Client: My target is a DUF86 domain-containing protein from Methanosarcinales. Its site is a largely helical surface, with hydrophobic side chains bordered by charged ones.

Target sequence: MTQKDRYLSKFERFIREEEFILTHRIEDEVTERALLYALEVAIEISMDIIAMKIRDMGLKVEDDATNIERITREGILSTSEADFLRQMNGVRNFIVHRYNHLDMDIINEALSRIDELKGIIVKIAEY

Starting minibinder: MSKKELEKLLRRLQHSLRMYSLMAYFLKSDDDDDDDEEAKKKALKEAEEQQKILTKKIKIVKAEIKAA

Predicted starting complex, target first:
């Protein structure tokens, strides 16, 4: 499997999760669970693409926070794009670890901004 | 649709077009390996079809924004 095949695989999965997010709303426990999963996967793909780009540049892959900082230092992302990624990664961690409770305002905000995430991962992959 | 909503839709369509364009670029690569050539050919055709659809939608949305 080539490096380009790995990006293609990630994009194909992102498209599928994004289509689900754009065509559904949280209406009950079933849609809530499904949308939380789709959001988690979409954000995880974004972190994977960052890690893949860092590796492609011959740099050491670290944790998500460090990877975001490094890709920003390399000039690939603006400070505001990096802040957005940190916010989205925080949402994923919230979902995964189920900290105190789910804040549905935070979840709905993240769902509404999935297209911004798409723009960023394309920008990273194009670099 | 409001102008603000149209502008958000435009950005989403543009991001999608860039994604499919990059996917098409990767699929046209001369990296010959053991991958199924028919699957890559099908995937390329699908990406190019999406580029076509998105290009047309972007033109329409831009015109609606200008008229708004």
């Amino acid at each position: 499997m080539t490096q380009k095949d790995r990006y293609l695989s990630k994009f194909e999965r992102f498209i599928r999760e994004e289509e689900f997010i754009l065509t559904h709303r949280i209406e009950d426990e079933v849609t809530e669970r499904a949308l939380l999963y789709a959001l988690e996967v979409a954000i995880e793909i974004s972190m994977d693409i960052i890690a893949m780009k860092i590796r492609d540049m011959g740099l050491k892959v670290e944790d998500d926070a460090t990877n975001i900082e490094r890709i920003t230092r390399e000039g690939i992302l603006s400070t505001s794009e990096a802040d957005f990624l940190r916010q989205m990664n925080g949402v994923r961690n919230f979902i995964v670890h189920r900290y105190n409770h789910l804040d549905m305002d935070i979840i709905n905000e993240a769902l509404s901004r999935i297209d911004e995430l798409k723009g960023i991962i394309v920008k990273i992959a194009e670099y | 649709m409001s102008k603000k909503e149209l502008e958000k839709l435009l950005r989403r369509l543009q991001h999608s077009l860039r994604m499919y364009s990059l996917m098409a670029y990767f699929l046209k690569s001369d990296d010959d390996d053991d991958d199924d050539e028919e699957a890559k050919k099908k995937a390329l055709k699908e990406a190019e079809e999406q580029q076509k659809i998105l290009t047309k939608k972007i033109k329409i949305v831009k015109a609606e924004i200008k008229a708004a």

How do they meet?

Consultant: The binder's first helix lays M19, L22, M23 and F26 across a patch formed by target L8, F11, I15 and V122. Nearby are the target's acidic D5, D115 and E126. Every structure and outcome here is a prediction, with no measured affinity behind it. Each step mutates the baseline, the best binder so far.

Client: The first step changes H to M at position 15, S to W at 16, M to E at 19 and L to V at 27. What happens?

Consultant: Binder H15 hydrogen-bonds to the backbone of target D115, and S16 to target K118; M19 and L27 cover the patch. The variant ranks far worse, with no reliable pose. Burying a charge at 19 is plausibly costly, though combined mutations hide individual effects.

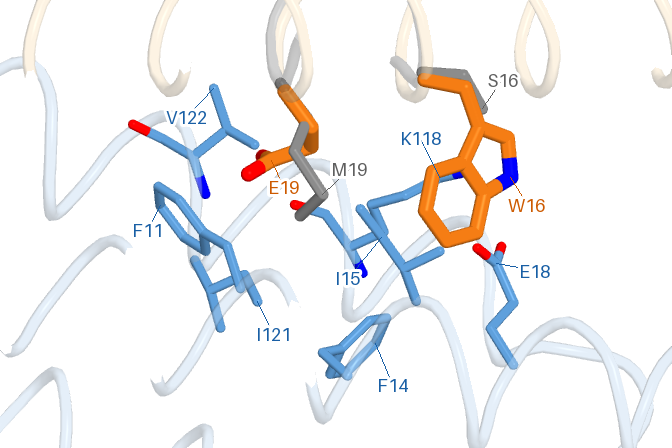
M to E at 19 and S to W at 16, overlaid on the baseline pose near target F11 and K118, with old side chains gray, new ones orange and target residues blue. Each close-up shows one of several predicted models, with close polar atoms joined by dashes; the description keeps to bonds found in a majority of the models.

Client: What about R to F at position 12, M to L at 19, L to T at 27 and E to Q at 64?

Consultant: Binder R12 rests against target L22 and D115, M19 against F11 and I15, and L27 against L8; E64 has no lasting contact. This is a far poorer predicted binder. Its placement is uncertain, leaving the cause open.

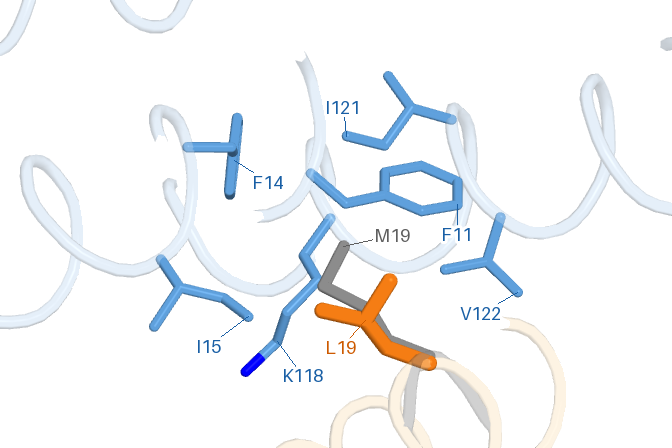
M to L at 19, overlaid near target F11, I15 and V122.

Client: And H to W at position 15, R to L at 18 and M to V at 19?

Consultant: Binder H15 lies on target K118 and G119, R18 forms a salt bridge with E126, and M19 sits in the patch. These mutations are predicted to impair binding greatly, and no clear pose emerges. Leucine cannot keep that bridge, and valine may be too short.

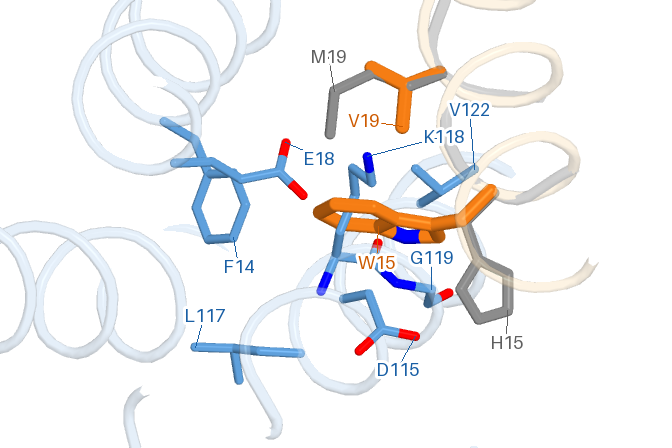
H to W at 15 and M to V at 19, overlaid near target K118 and V122.

Client: Suppose we change H to F at position 15, R to M at 18 and L to A at 22?

Consultant: Binder H15 and R18 engage target D115 and E126, while L22 touches F11 and A125. The result ranks far worse and cannot be placed reliably. Two polar links are removed, and alanine probably leaves a gap.

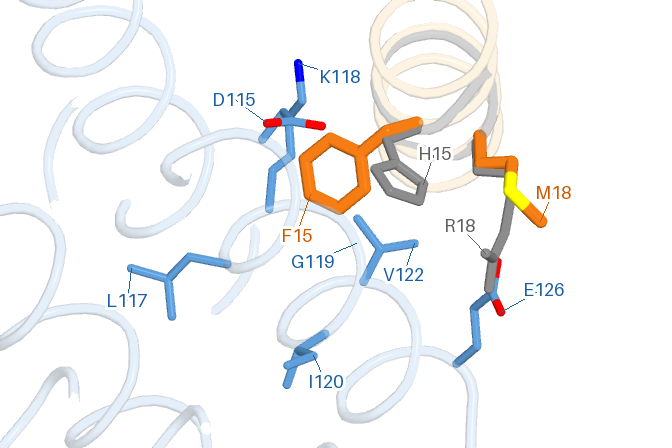
H to F at 15 and R to M at 18, overlaid near target D115 and E126.

Client: How about R to E at position 12, F to Y at 26, S to F at 29 and D to A at 33?

Consultant: Binder R12 adjoins target D115, F26 covers K4, Y7 and L8, and S29 hydrogen-bonds to K4; D33 is free. The set is computed to be highly unfavorable, with an uncertain pose. Glutamate at 12 may repel target D115.

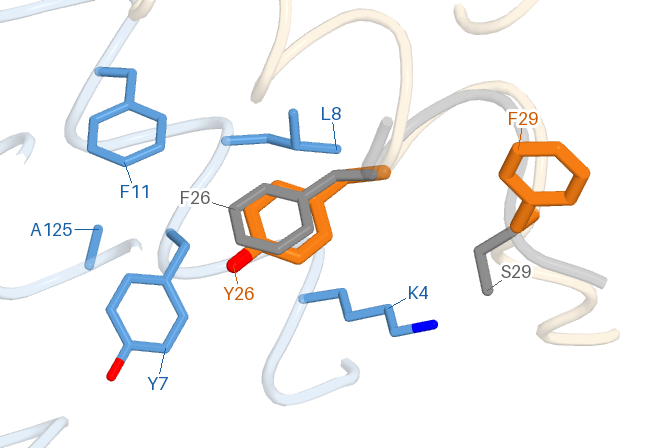
F to Y at 26 and S to F at 29, near target K4, Y7 and L8.

Client: Take M to E at position 19, L to F at 22, D to S at 31 and D to R at 33. What then?

Consultant: Binder M19 and L22 share target F11, D31 grazes T2, and D33 has no steady partner. The variant is predicted to bind far more weakly, without a dependable pose. Charge in the hydrophobic patch is again a suspect.

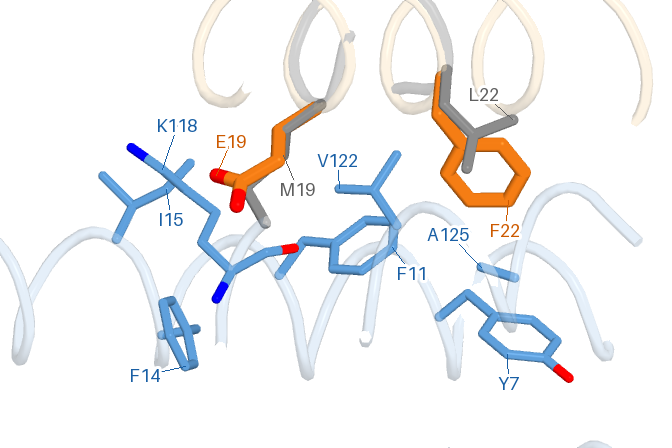
M to E at 19 and L to F at 22, overlaid near target F11 and A125.

Client: What of K to P at position 8, R to K at 12, L to V at 22 and F to P at 26?

Consultant: Binder K8 hydrogen-bonds to the backbone of target S112, R12 meets D115, L22 meets F11, and F26 meets Y7. This ranks far worse, and docking is unresolved. Proline lacks a backbone amide hydrogen, so two of them probably disrupt the binding helix.

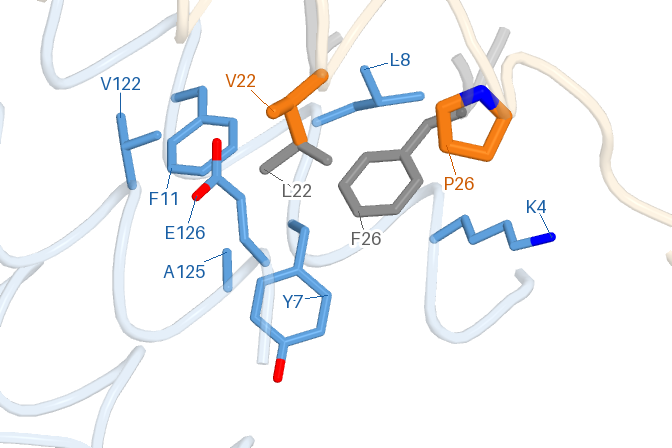
L to V at 22 and F to P at 26, overlaid near target Y7 and F11.

Client: And R to I at position 12, F to W at 26, S to W at 29 and D to L at 33?

Consultant: Binder R12 touches target L22 and D115, F26 and S29 share K4, and D33 is unengaged. The outcome is a poorer predicted binder. Binder I12 keeps the same neighbors, W26 adds target F11, and L33 reaches K4 and L8. However, W29 loses the hydrogen bond, and binder D34 approaches the like-charged target D5, which may outweigh the added packing.

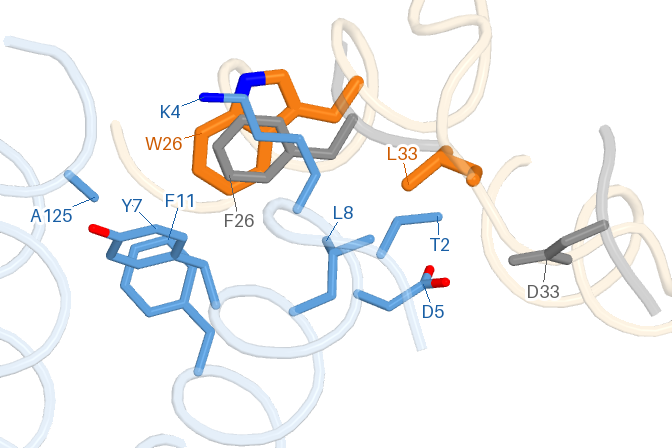
F to W at 26 and D to L at 33, near target K4, L8 and F11.

Client: What about R to M at position 12, R to D at 18 and L to K at 27?

Consultant: Binder R12 and R18 face target D115 and E126, and L27 touches L8. The combination is predicted to impair binding severely, leaving no trustworthy pose. Aspartate at 18 likely turns attraction into repulsion.

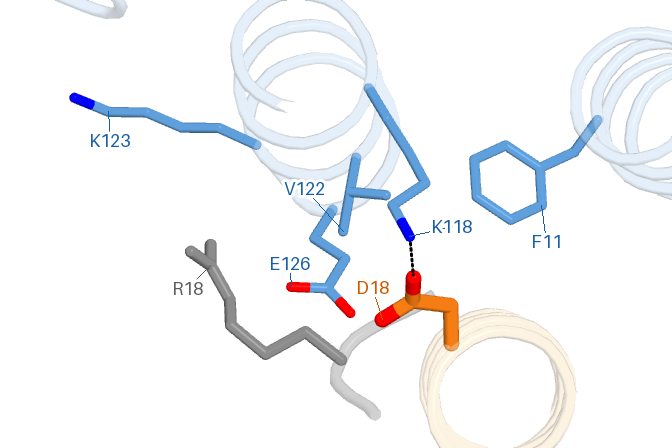
R to D at 18, near target V122 and E126.

Client: How do M to N at position 23, D to E at 31 and D to A at 35 fare?

Consultant: Binder M23 contacts target L8, F11 and I15, D31 brushes T2, and D35 lies near D5. The variant ranks far worse and has no settled pose. A short, polar asparagine probably covers the patch poorly.

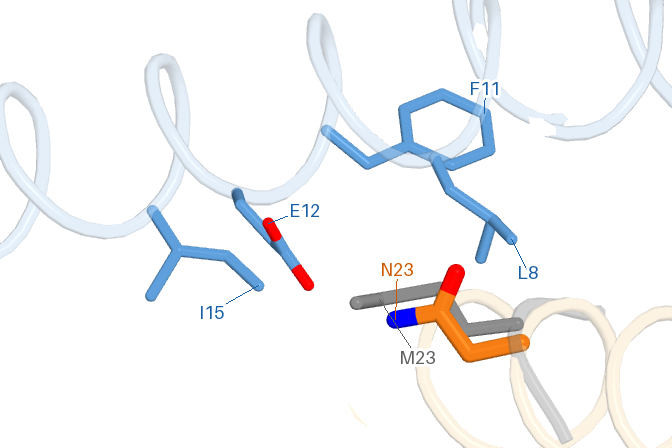
M to N at 23, overlaid near target L8, F11 and I15.

Client: And R to H at position 12, M to L at 19, F to L at 26 and S to T at 29?

Consultant: Binder R12 leans on target L22 and D115, M19 reaches through the patch to I121, F26 covers Y7, and S29 bonds to K4. This is predicted to bind more weakly. Binder H12 hydrogen-bonds to target D115 and K118, and T29 adds a backbone bond with K4. But L19 misses target I121 and L26 misses Y7, so losing the aromatic ring may be the cost.

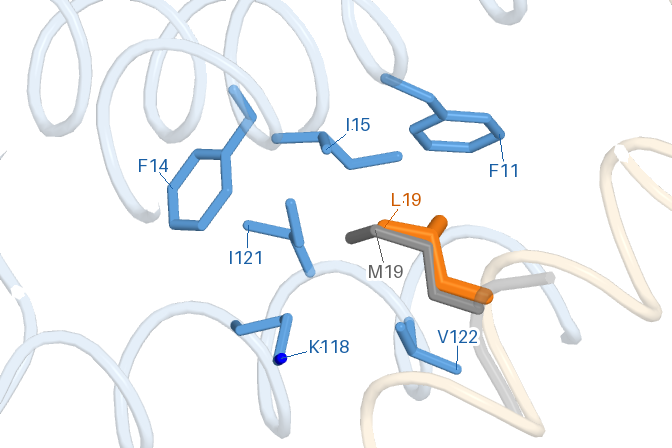
M to L at 19, near target F11, I15 and I121.

Client: Suppose we change H to I at position 15, R to N at 18, M to L at 19 and F to D at 26?

Consultant: Binder H15 and R18 hold target D115 and E126, while M19 and F26 span the patch. These mutations are computed to be very unfavorable, and the pose is doubtful. Both polar links go, and a carboxylate replaces a well-packed ring.

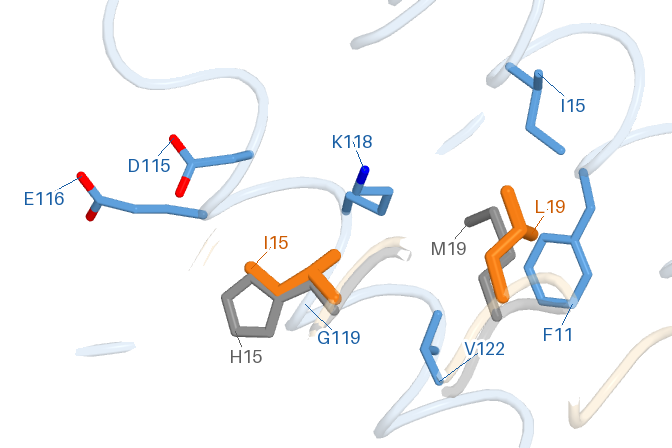
M to L at 19 and H to I at 15, overlaid near target F11 and D115.

Client: What about K to Q at position 8, R to D at 12, R to Q at 18 and M to I at 23?

Consultant: Binder K8 meets target S112, R12 meets D115, R18 meets E126, and M23 meets F11. This is a much poorer predicted binder, with no convincing placement. Removing three positive charges and adding an acid probably suits this acidic edge badly.

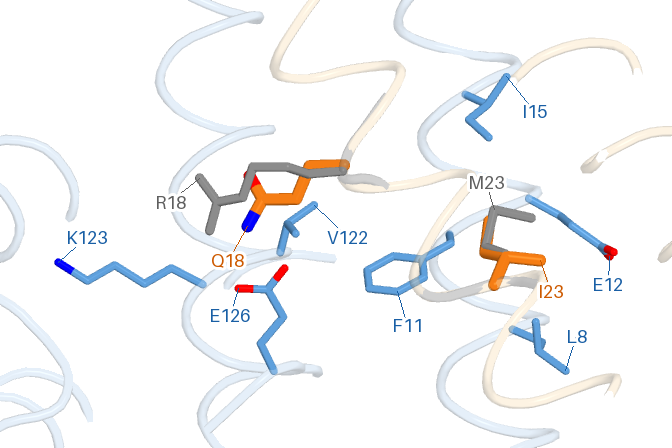
M to I at 23 and R to Q at 18, overlaid near target F11 and E126.

Client: And R to H at position 12, H to R at 15, D to N at 30 and A to Y at 47?

Consultant: Binder R12 and H15 flank target D115; D30 in the loop and A47 in the second helix have no steady contacts. The set is predicted to improve binding and becomes the baseline. Binder H12 hydrogen-bonds to target D115, R15 forms a salt bridge with it, and N30 bonds to D5. Binder Y47 rests on target L8 and bonds to E12. Although binder K8 loses target S112, better pairing with these acids likely compensates; no mutation can be credited alone.

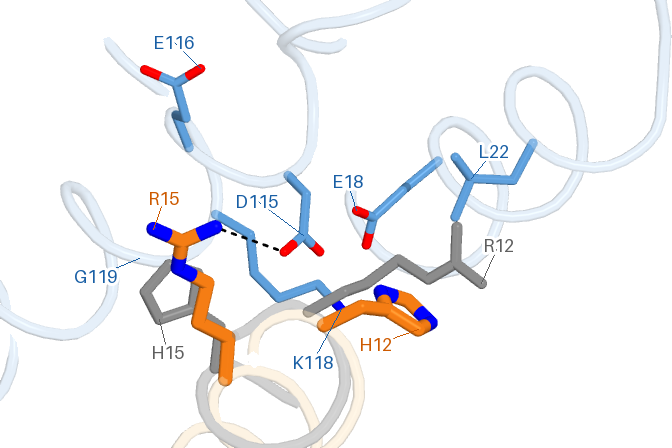
H to R at 15 and R to H at 12, near target D115 and K118.

Client: From there, what about L to Y at position 22, D to S at 34 and Y to N at 47?

Consultant: Binder L22 touches target F11, A125 and E126, Y47 links L8 and E12, and D34 is free. The variant ranks far worse, lacking a reliable pose. Tyrosine may fit poorly at 22, and asparagine probably falls short from 47.

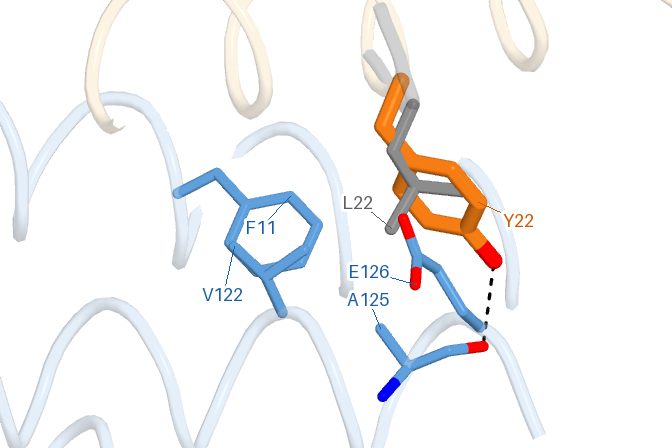
L to Y at 22, near target F11, A125 and E126.

Client: And H to F at position 12, R to M at 15 and D to E at 34?

Consultant: Binder H12 and R15 both grip target D115, while D34 makes no steady contact. The result is predicted to bind much more weakly. Binder F12 lies against target L22, D115 and K118, M15 against K118, G119 and V122, and E34 stays free. Hydrophobic packing apparently cannot replace the hydrogen bond and salt bridge.

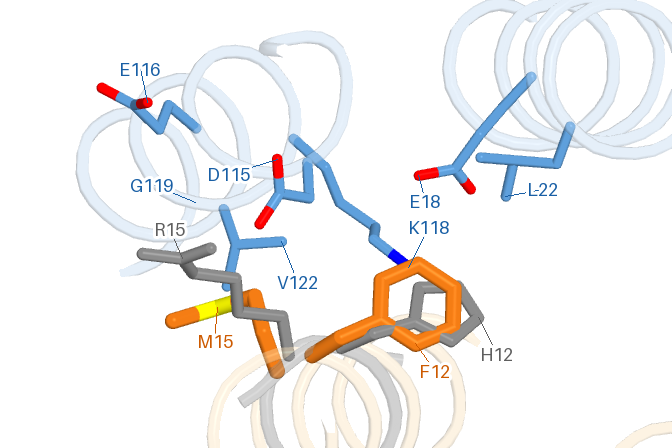
R to M at 15 and H to F at 12, near target D115 and K118.

Client: How about M to L at position 19, S to T at 29 and D to N at 32?

Consultant: Binder M19 fills the patch, S29 now only rests on target K4, and D32 sits near D5. This ranks better and becomes the baseline, keeping the earlier gains. Binder L19 retains all but target I121, T29 hydrogen-bonds to K4, and N30 also reaches T2. Binder N32 has no steady contact but removes a likely repulsion. The same L19 and T29 appeared in a poorer variant with L26, which supports keeping F26, though other positions differ too.

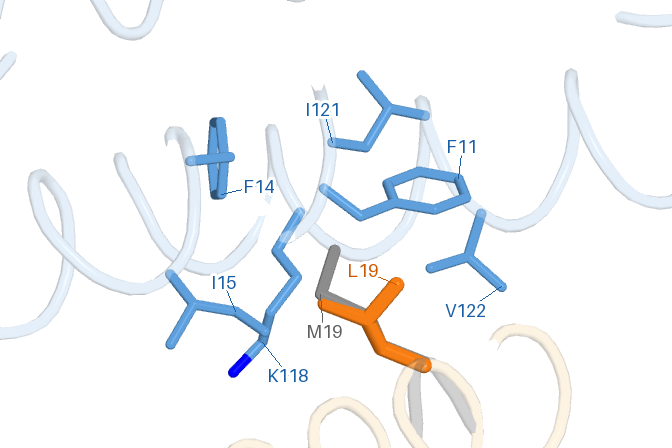
M to L at 19, near target F11, I15 and V122.

Client: What of R to Y at position 18, Y to F at 20, L to V at 22 and F to I at 26?

Consultant: Binder R18 pairs with target E126, Y20 touches I15, and L22 and F26 share F11. The mutations are computed to be strongly unfavorable, with no clear pose. The salt bridge goes, and smaller, beta-branched residues probably weaken both helix and packing.

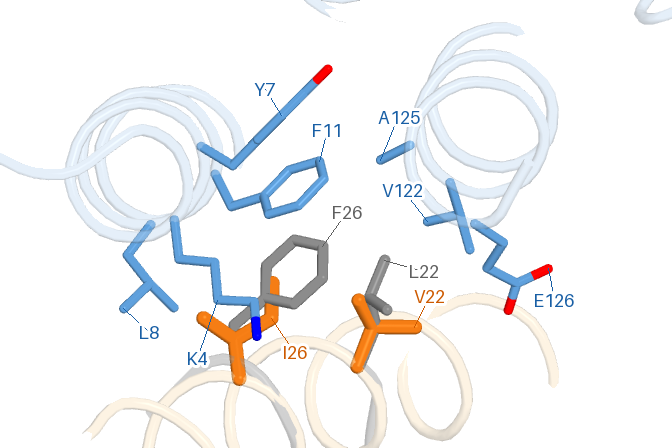
F to I at 26 and L to V at 22, overlaid near target Y7 and F11.

Client: And R to H at position 11, R to L at 15, Y to N at 20 and L to F at 22?

Consultant: Binder R11 skims target D115, R15 bridges to it, Y20 covers I15, and L22 touches F11, A125 and E126. This is a poorer predicted binder. Binder H11 and N20 make no steady contact, L15 trades the bridge for packing, and F22 misses target E126. Binder L19 also loses target K118 and V122, suggesting a looser fit.

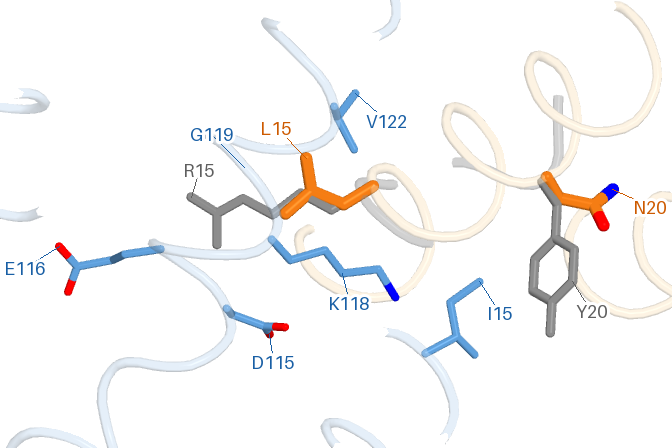
R to L at 15 and Y to N at 20, near target D115 and I15.

Client: Which design is best overall?

Consultant: The one carrying H12, R15, L19, T29, N30, N32 and Y47. It ranks far better than the start, with a confidently predicted interface.

Final sequence: MSKKELEKLLRHLQRSLRLYSLMAYFLKTNDNDDDDEEAKKKALKEYEEQQKILTKKIKIVKAEIKAA

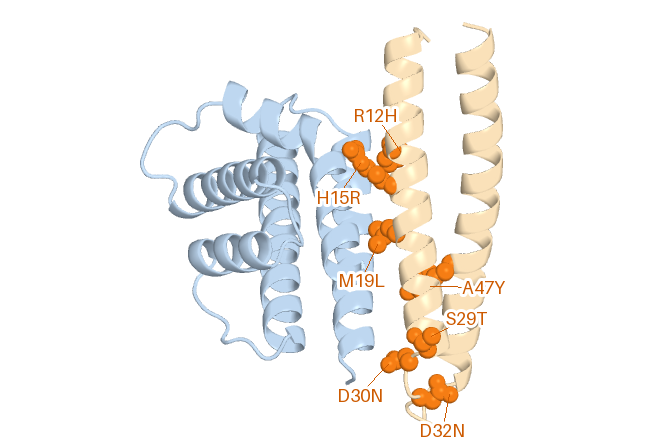
The final complex, with the target pale blue, the binder pale orange and the mutated side chains as orange spheres.

Client: So what does this target want?

Consultant: The predictions favor a hydrophobic stripe of binder L19, L22, M23, aromatic F26 and L27 over target L8, F11, I15 and V122, with binder Y20 alongside. Around it they favor polar partners: binder H12 and R15 for target D115, S16 for K118, R18 for E126, T29 for K4, N30 for T2 and D5, and Y47 for E12. They disfavor charged or small residues in the stripe, prolines in the helix, acids facing target acids, and trading salt bridges for hydrophobic bulk. Since every step combines mutations, each individual preference remains an inference.